The binder covered a surface of the BCCIP homolog from Thoracicalcarea made up of an exposed strand edge, neighbouring loops and a largely nonpolar helical patch, with charged side chains around the rim.

Target sequence: MSNPHQTIMAFGQLLLPLLPRAHVNWGQLADIIIAQNQVGSVLKQCDPEGPDADDDDDDAMDADSDKEVYGVTTVINLTERRETDAVKELKQTLLSRCKSAGAARDVQLKLDAALSSTTEHTALLLNERFVNIPLQICVPLLTSLRDEIEEAAKKSMPFKFSHFVLISKLHRPKGKGKKKDRTQAEPVWVNGEDEIFDKAAEASFEFSVAEETDTAVDGRWTDRDTLMTPYRRVLLLPAAALPPAIDEITRAVQKLPQLG

Starting minibinder, 82 residues: MFVFRKNGIELRLSDEGPVITPEEGVTPRDFLDFVDEVQEMIRRGEDEDLIRWVSRPGNLARLLDLFVDVLFEVFGVRILPI

All structures and binding outcomes described here were computed, and none was measured.

In the starting model, the binder's fourth strand and its flanking loops made backbone hydrogen bonds to target Gly40, Val42, Lys44 and Cys46. Its first helix lay against target Tyr70 and the loop around Asn132, and its third helix against target Pro134, Gln136 and Ile137. Each variant was built on the best design so far, called the reference, and compared with it. Edits always refer to the binder.

## Variant 1: Ala61Ser and Phe72Arg

Ala61Ser with Phe72Arg, both in the third helix, was flagged as probably neutral for predicted affinity. Neither alanine nor serine at position 61 kept a contact with the target. Arginine gave up the packing of Phe72 against target Ile137, but binder Ile79 now reached that residue, which may have compensated. The starting design remained the reference.

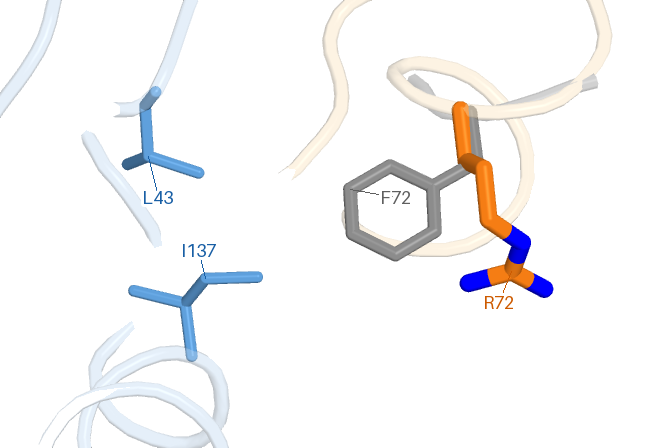
Phe72Arg near target Leu43 and Ile137, with the old side chain gray, the new one orange and target residues blue. Only one of the repeated predictions is pictured each time, with dashes for its possible hydrogen bonds; the text goes by what most predictions agree on, which may be fewer bonds.

## Variant 2: Arg44Trp and Leu64Asn

With Arg44Trp in the first helix and Leu64Asn in the third, affinity was predicted to hold steady. Tryptophan rested against target Arg224, which the arginine had only grazed. Asparagine stayed against target Gln136 but lost the leucine's backbone hydrogen bond to it and its contact with target Leu256. Gains and losses may have cancelled, and neither edit was kept.

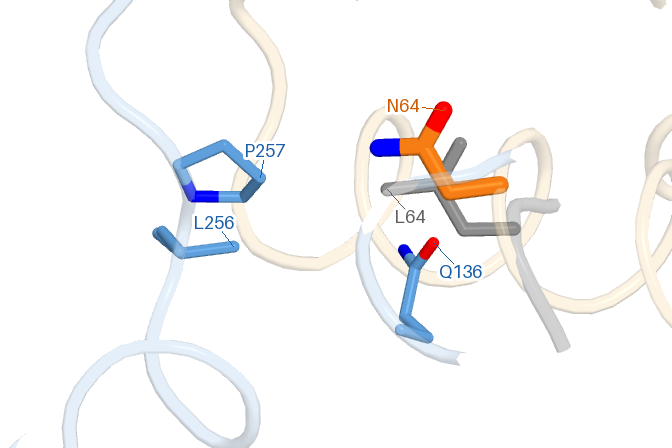
Leu64Asn beside target Gln136, Leu256 and Pro257.

## Variant 3: Phe67Met and Phe72Met

For the third-helix pair Phe67Met and Phe72Met, modelled binding was stronger than that of the reference. Position 67 still only brushed target Pro134, and position 72 loosened its contact with target Ile137. Elsewhere, binder Val35 settled against target Pro134, while contacts with target Gln45 and Cys46 were lost. Flexible methionines may have let the helices seat differently, but the contacts did not clearly explain the gain. Both edits entered the reference.

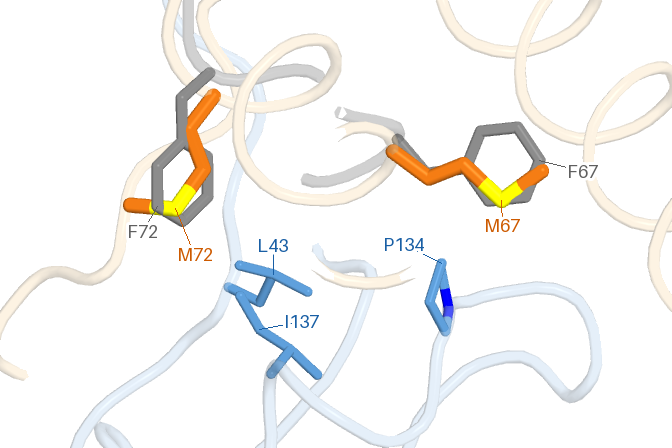
Phe67Met and Phe72Met with target Leu43, Pro134 and Ile137.

## Variant 4: Arg29Trp and Ala61Tyr

Arg29Trp with Ala61Tyr registered as making little difference to predicted affinity. In the first helix, tryptophan traded a salt bridge to target Glu68 for packing across target Glu68, Tyr70 and Phe130. Tyr61 gained a backbone hydrogen bond to target Gln136 and fuller contact with target Val253 and Gln254. The extra packing may only have repaid the lost charge pair, and both edits were dropped.

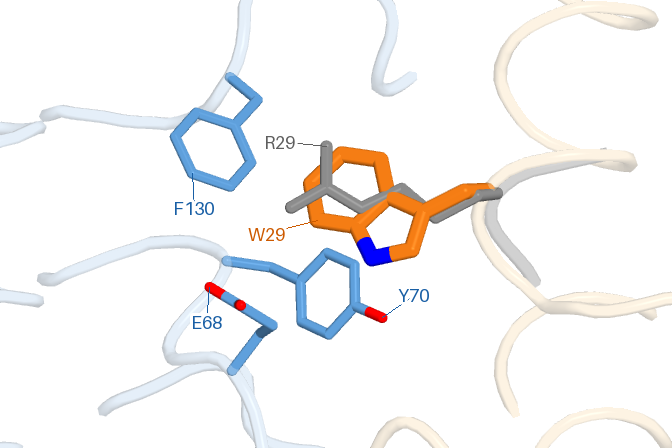
Arg29Trp against target Glu68, Tyr70 and Phe130.

## Variant 5: Asp36Ser and Leu64Phe

When the binder carried Asp36Ser and Leu64Phe, its computed affinity fell. Asp36, in the first helix, had lain against target Asn132 and formed a salt bridge with target Arg220. The small, neutral serine lost the bridge and hardly reached the asparagine. Phe64 kept target Gln136 and added Leu256, so the missing charge seemed the likelier cause, though it was not tested alone. The reference stood.

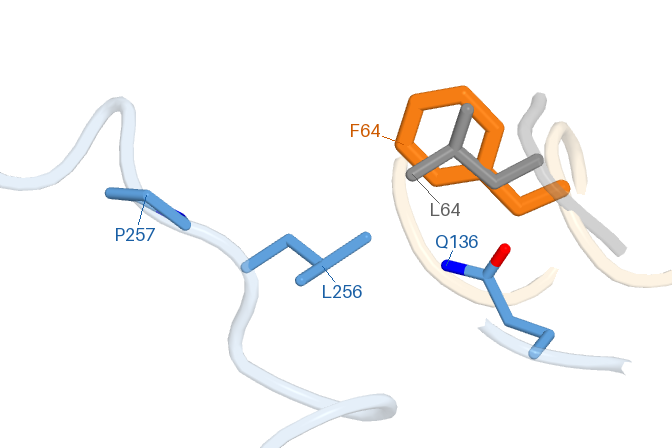
Leu64Phe near target Gln136, Leu256 and Pro257.

## Variant 6: Leu60Glu

The Leu60Glu variant had modelled binding on par with the reference. This third-helix leucine had leaned on target Leu256 and Pro257, whereas glutamate only skimmed the proline. That nonpolar contact near the target's C-terminus therefore appeared to contribute little. The edit was not retained.

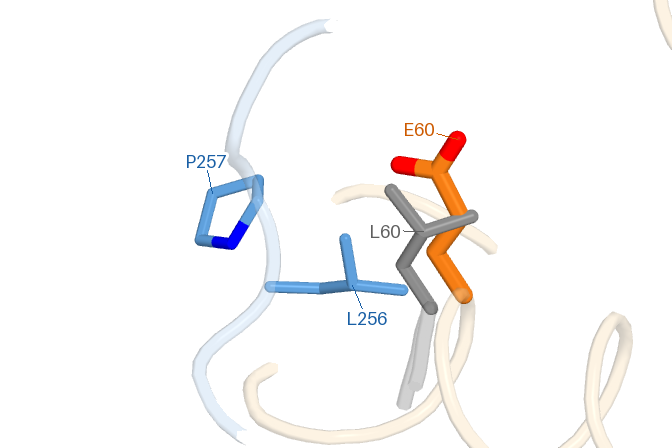
Leu60Glu beside target Leu256 and Pro257.

## Variant 7: Leu80Val

Leu80Val, in the fourth strand, was flagged as leaving predicted affinity about unchanged. Valine preserved both the backbone hydrogen bond with target Val42 and the packing against target Lys44. Strands pair through their main chains, which probably explains why a smaller side chain well suited to strands served equally. The reference kept Leu80.

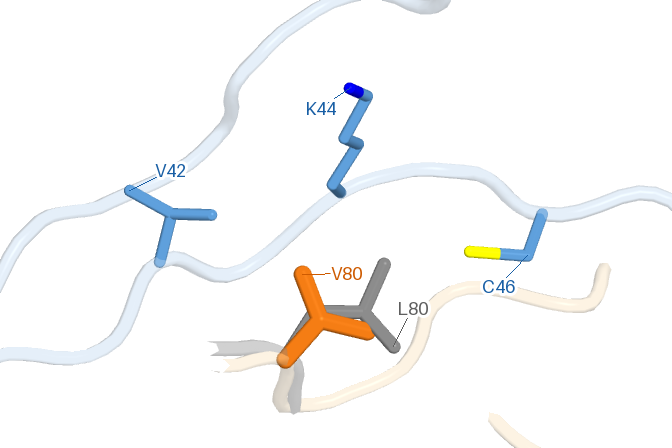
Leu80Val alongside target Val42, Lys44 and Cys46.

## Variant 8: Gln39Met

With Gln39Met in the first helix, affinity was expected to fall. Glutamine had made a hydrogen bond to the backbone of target Asn132, while methionine, similar in length but lacking the amide, found no lasting contact. Binder Val35 also left target Pro134, and new contacts elsewhere did not make up the difference. As a lone edit, this suggested a real role for the hydrogen bond. Gln39 stayed.

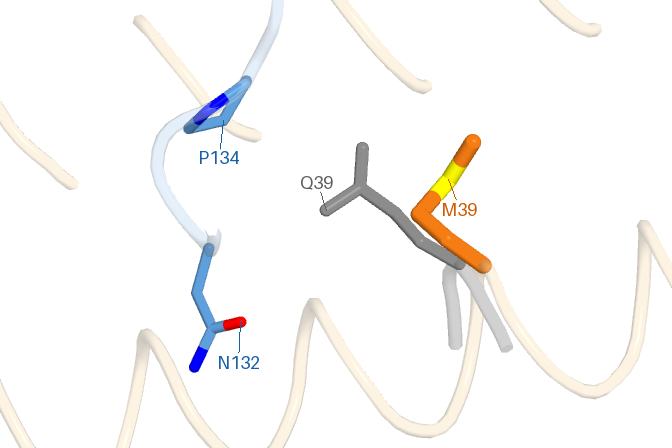
Gln39Met near target Asn132 and Pro134.

## Variant 9: Arg43Thr and Ile82Met

The variant combining Arg43Thr and Ile82Met showed weaker computed binding than the reference. First-helix position 43 had no stable contact before or after. At the binder's C-terminus, methionine kept the backbone hydrogen bond to target Gly40 and the packing against target Ile33, Val42 and Thr74, but lost Ser41. Branched isoleucine may fit this site better, although an indirect effect of Arg43Thr could not be excluded. Both edits were discarded.

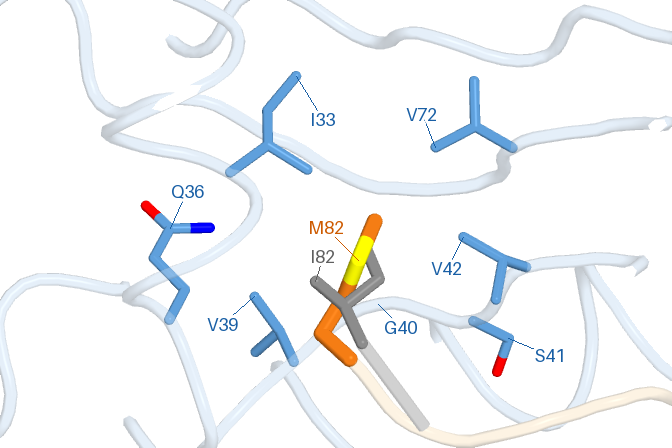
Ile82Met among target Ile33, Gly40, Ser41 and Val42.

## Variant 10: Leu32Lys and Glu40Asp

Leu32Lys with Glu40Asp, both in the first helix, was flagged for a large predicted loss of affinity. Leu32 had nestled against target Tyr70, Asn132 and Ile133, and Glu40 had formed a salt bridge with target Arg220. The variant could not be placed reliably on the target, so its contacts were unknown. Burying a lysine charge and shortening the acid's reach were both plausible costs. Neither edit went forward.

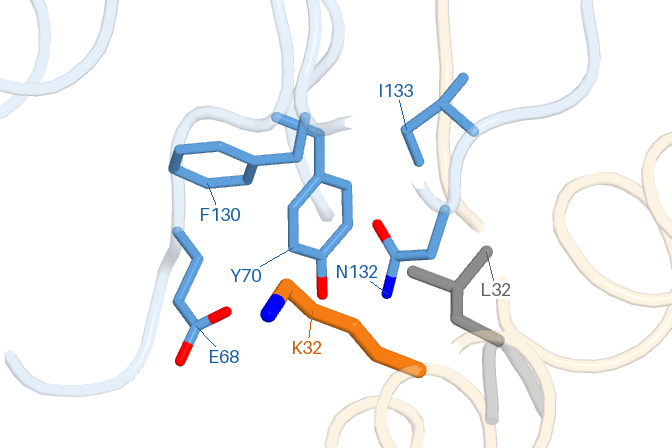
Leu32Lys with target Tyr70, Phe130, Asn132 and Ile133.

## Variant 11: Arg29Tyr and Leu32Phe

Once the binder carried Arg29Tyr and Leu32Phe, its predicted affinity dropped. Tyr29 replaced the salt bridge to target Glu68 with a hydrogen bond and added packing against target Tyr70. Phe32 touched the same residues as leucine, while binder Val77 lost target Gln45. Since an aromatic residue at position 29 had been tolerated in variant 4, crowding by Phe32 was a reasonable but unproven explanation. The reference was unchanged.

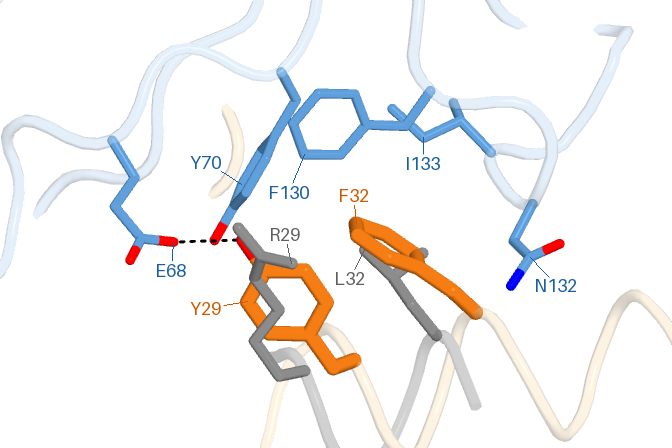
Arg29Tyr and Leu32Phe against target Glu68, Tyr70, Phe130, Asn132 and Ile133.

## Variant 12: Ile79Met and Leu80Trp

For the fourth-strand pair Ile79Met and Leu80Trp, modelled binding was far weaker than that of the reference. Met79 retained target Pro140 and Leu141 but exchanged Ile137 for Ser41. Trp80 kept the leucine's contacts and added target Cys46. These modest shifts did not account for so large a loss, though removing a branched residue and adding a bulky ring may have strained the strand pairing. Both edits were set aside.

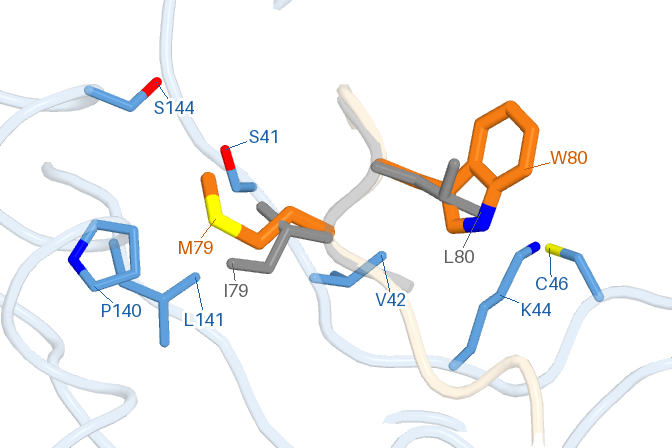
Ile79Met and Leu80Trp with target Ser41, Val42, Lys44, Cys46, Pro140 and Leu141.

## Variant 13: Pro28Ile

Pro28Ile, early in the first helix, registered as a predicted gain in affinity. Isoleucine lay against target Gln45 and Tyr70, as proline had, and its larger nonpolar side chain may have covered them better. Binder Met67 and Ile79 gained packing against target Pro134 and Leu43 respectively, and binder Phe75 recovered a backbone hydrogen bond to target Gln45, although binder Leu32 lost target Ile133. This variant became the reference.

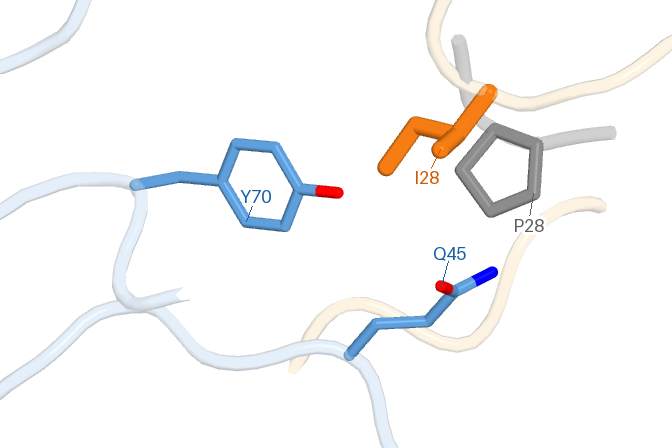
Pro28Ile against target Gln45 and Tyr70.

## Variant 14: Ile28Asn and Leu32Tyr

With Ile28Asn and Leu32Tyr, affinity was predicted to fall sharply. Asn28 made a hydrogen bond to target Gln45 but surrendered the packing against it and target Tyr70. Tyr32 kept the leucine's contacts and added target Ile133, while binder Gln39 lost its hydrogen bond to target Asn132. Reduced nonpolar cover and an oversized ring could both have contributed. Neither edit was adopted.

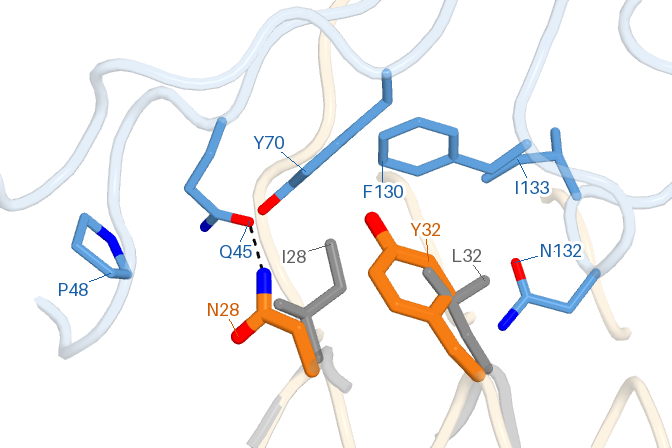
Ile28Asn and Leu32Tyr near target Gln45, Tyr70, Asn132 and Ile133.

## Variant 15: Pro57Glu and Val77Leu

The variant bearing Pro57Glu and Val77Leu had stronger computed binding than the reference. Position 57, in a loop, made no persistent target contact in either form. In the fourth strand, Val77 had touched target Leu43 and Gln45, whereas the longer leucine reached Leu43, Lys44 and Tyr70. Better filling of that space was a plausible reason, but the edits were not separated. Both were carried forward.

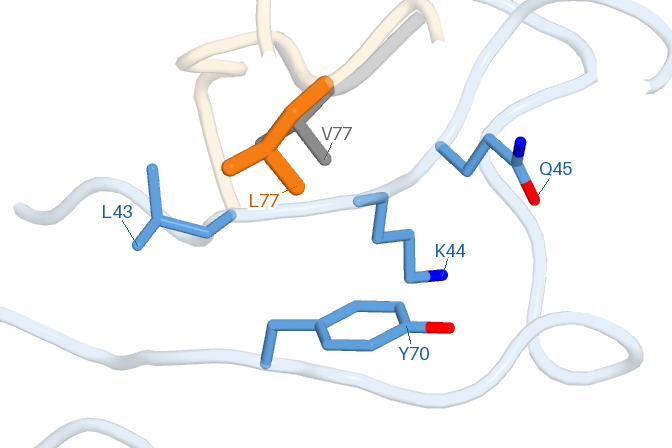
Val77Leu among target Leu43, Lys44, Gln45 and Tyr70.

## Variant 16: Val68Phe and Pro81Ala

Val68Phe with Pro81Ala was flagged for a loss of predicted affinity. In the third helix, phenylalanine spread beyond target Pro134 to Gln136 and Ile137, but binder Val35, Gln39 and Leu64 lost contacts along that same stretch. Position 81, in the fourth strand, touched the target only lightly either way. The ring may have won its contacts by displacing its neighbours. The reference was retained.

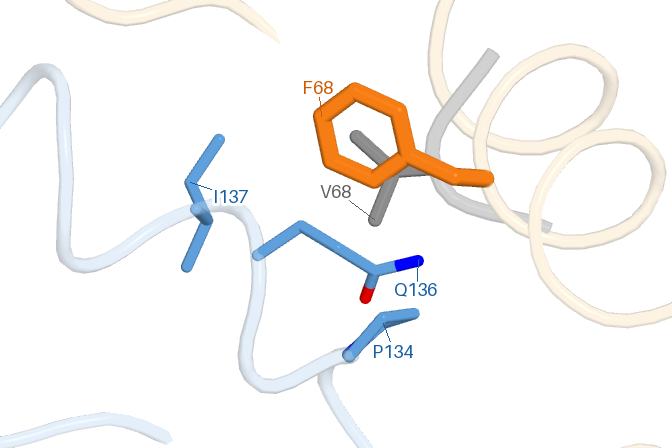
Val68Phe against target Pro134, Gln136 and Ile137.

## Variant 17: Leu71Gly and Leu77Ile

When the binder carried Leu71Gly and Leu77Ile, its modelled affinity fell steeply. Ile77 lost target Tyr70 and only grazed Leu43, Lys44 and Gln45. Gly71 gave up a faint contact with target Pro134, and binder Leu32 and Met67 lost packing against target Asn132 and Pro134 respectively. Glycine may have destabilised the third helix, and isoleucine, branched near the backbone like valine, may have lacked leucine's reach. Neither edit was kept.

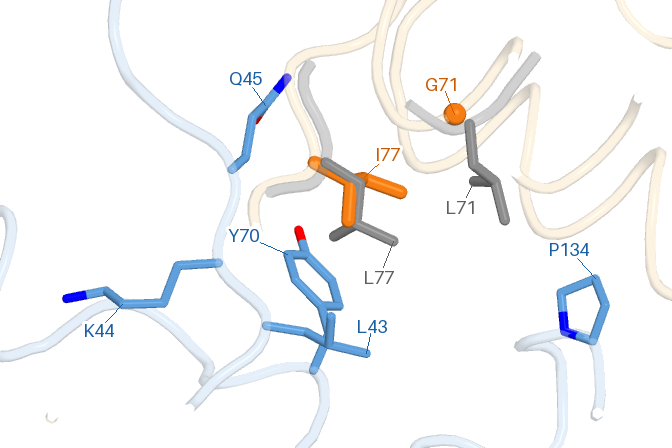
Leu71Gly and Leu77Ile with target Leu43, Lys44, Gln45, Tyr70 and Pro134.

## The resulting design

The best design overall was variant 15, which carried Pro28Ile, Pro57Glu, Phe67Met, Phe72Met and Val77Leu. Its predicted binding was far better than that of the starting design, and its interface was modelled with confidence.

Final sequence: MFVFRKNGIELRLSDEGPVITPEEGVTIRDFLDFVDEVQEMIRRGEDEDLIRWVSREGNLARLLDLMVDVLMEVFGLRILPI

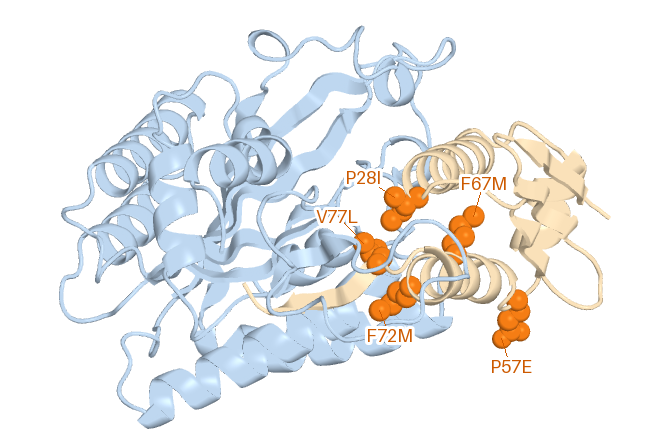
The whole final complex, with the target pale blue, the binder pale orange and side chains that differ from the start as orange spheres.

## What this target wants from a binder

The predictions favored a binder strand paired with the target's edge from Gly40 to Cys46 and lined with medium-sized aliphatic side chains. The best arrangement had binder Leu77 reaching target Leu43 and Tyr70, Ile79 against target Pro140 and Leu141, and Ile82 near target Ile33 and Val42. Either leucine or valine served at binder position 80.

On the first helix, they favored nonpolar Ile28 and Leu32 over target Tyr70, the Gln39 amide bonded to the backbone of target Asn132, and acidic Asp36 and Glu40 facing target Arg220. Around target Pro134 and Ile137, the preferred combination was compact valines at binder positions 35 and 68 with flexible methionines at 67 and 72. Binder positions 29, 44, 60, 61 and 64 each accepted a substitution with little predicted effect.

The changes to avoid were a charge or an aromatic ring at binder position 32, a polar residue at 28, removal or shortening of the polar groups at 36, 39 and 40, bulky rings at 68 or 80, methionine at 79 or 82, isoleucine at 77 and glycine within the third helix. Apart from Gln39Met, these warnings came from paired edits and so remained tentative for each single position. Overall, the predictions favored side chains that filled the available space while leaving neighbouring hydrogen bonds and salt bridges intact.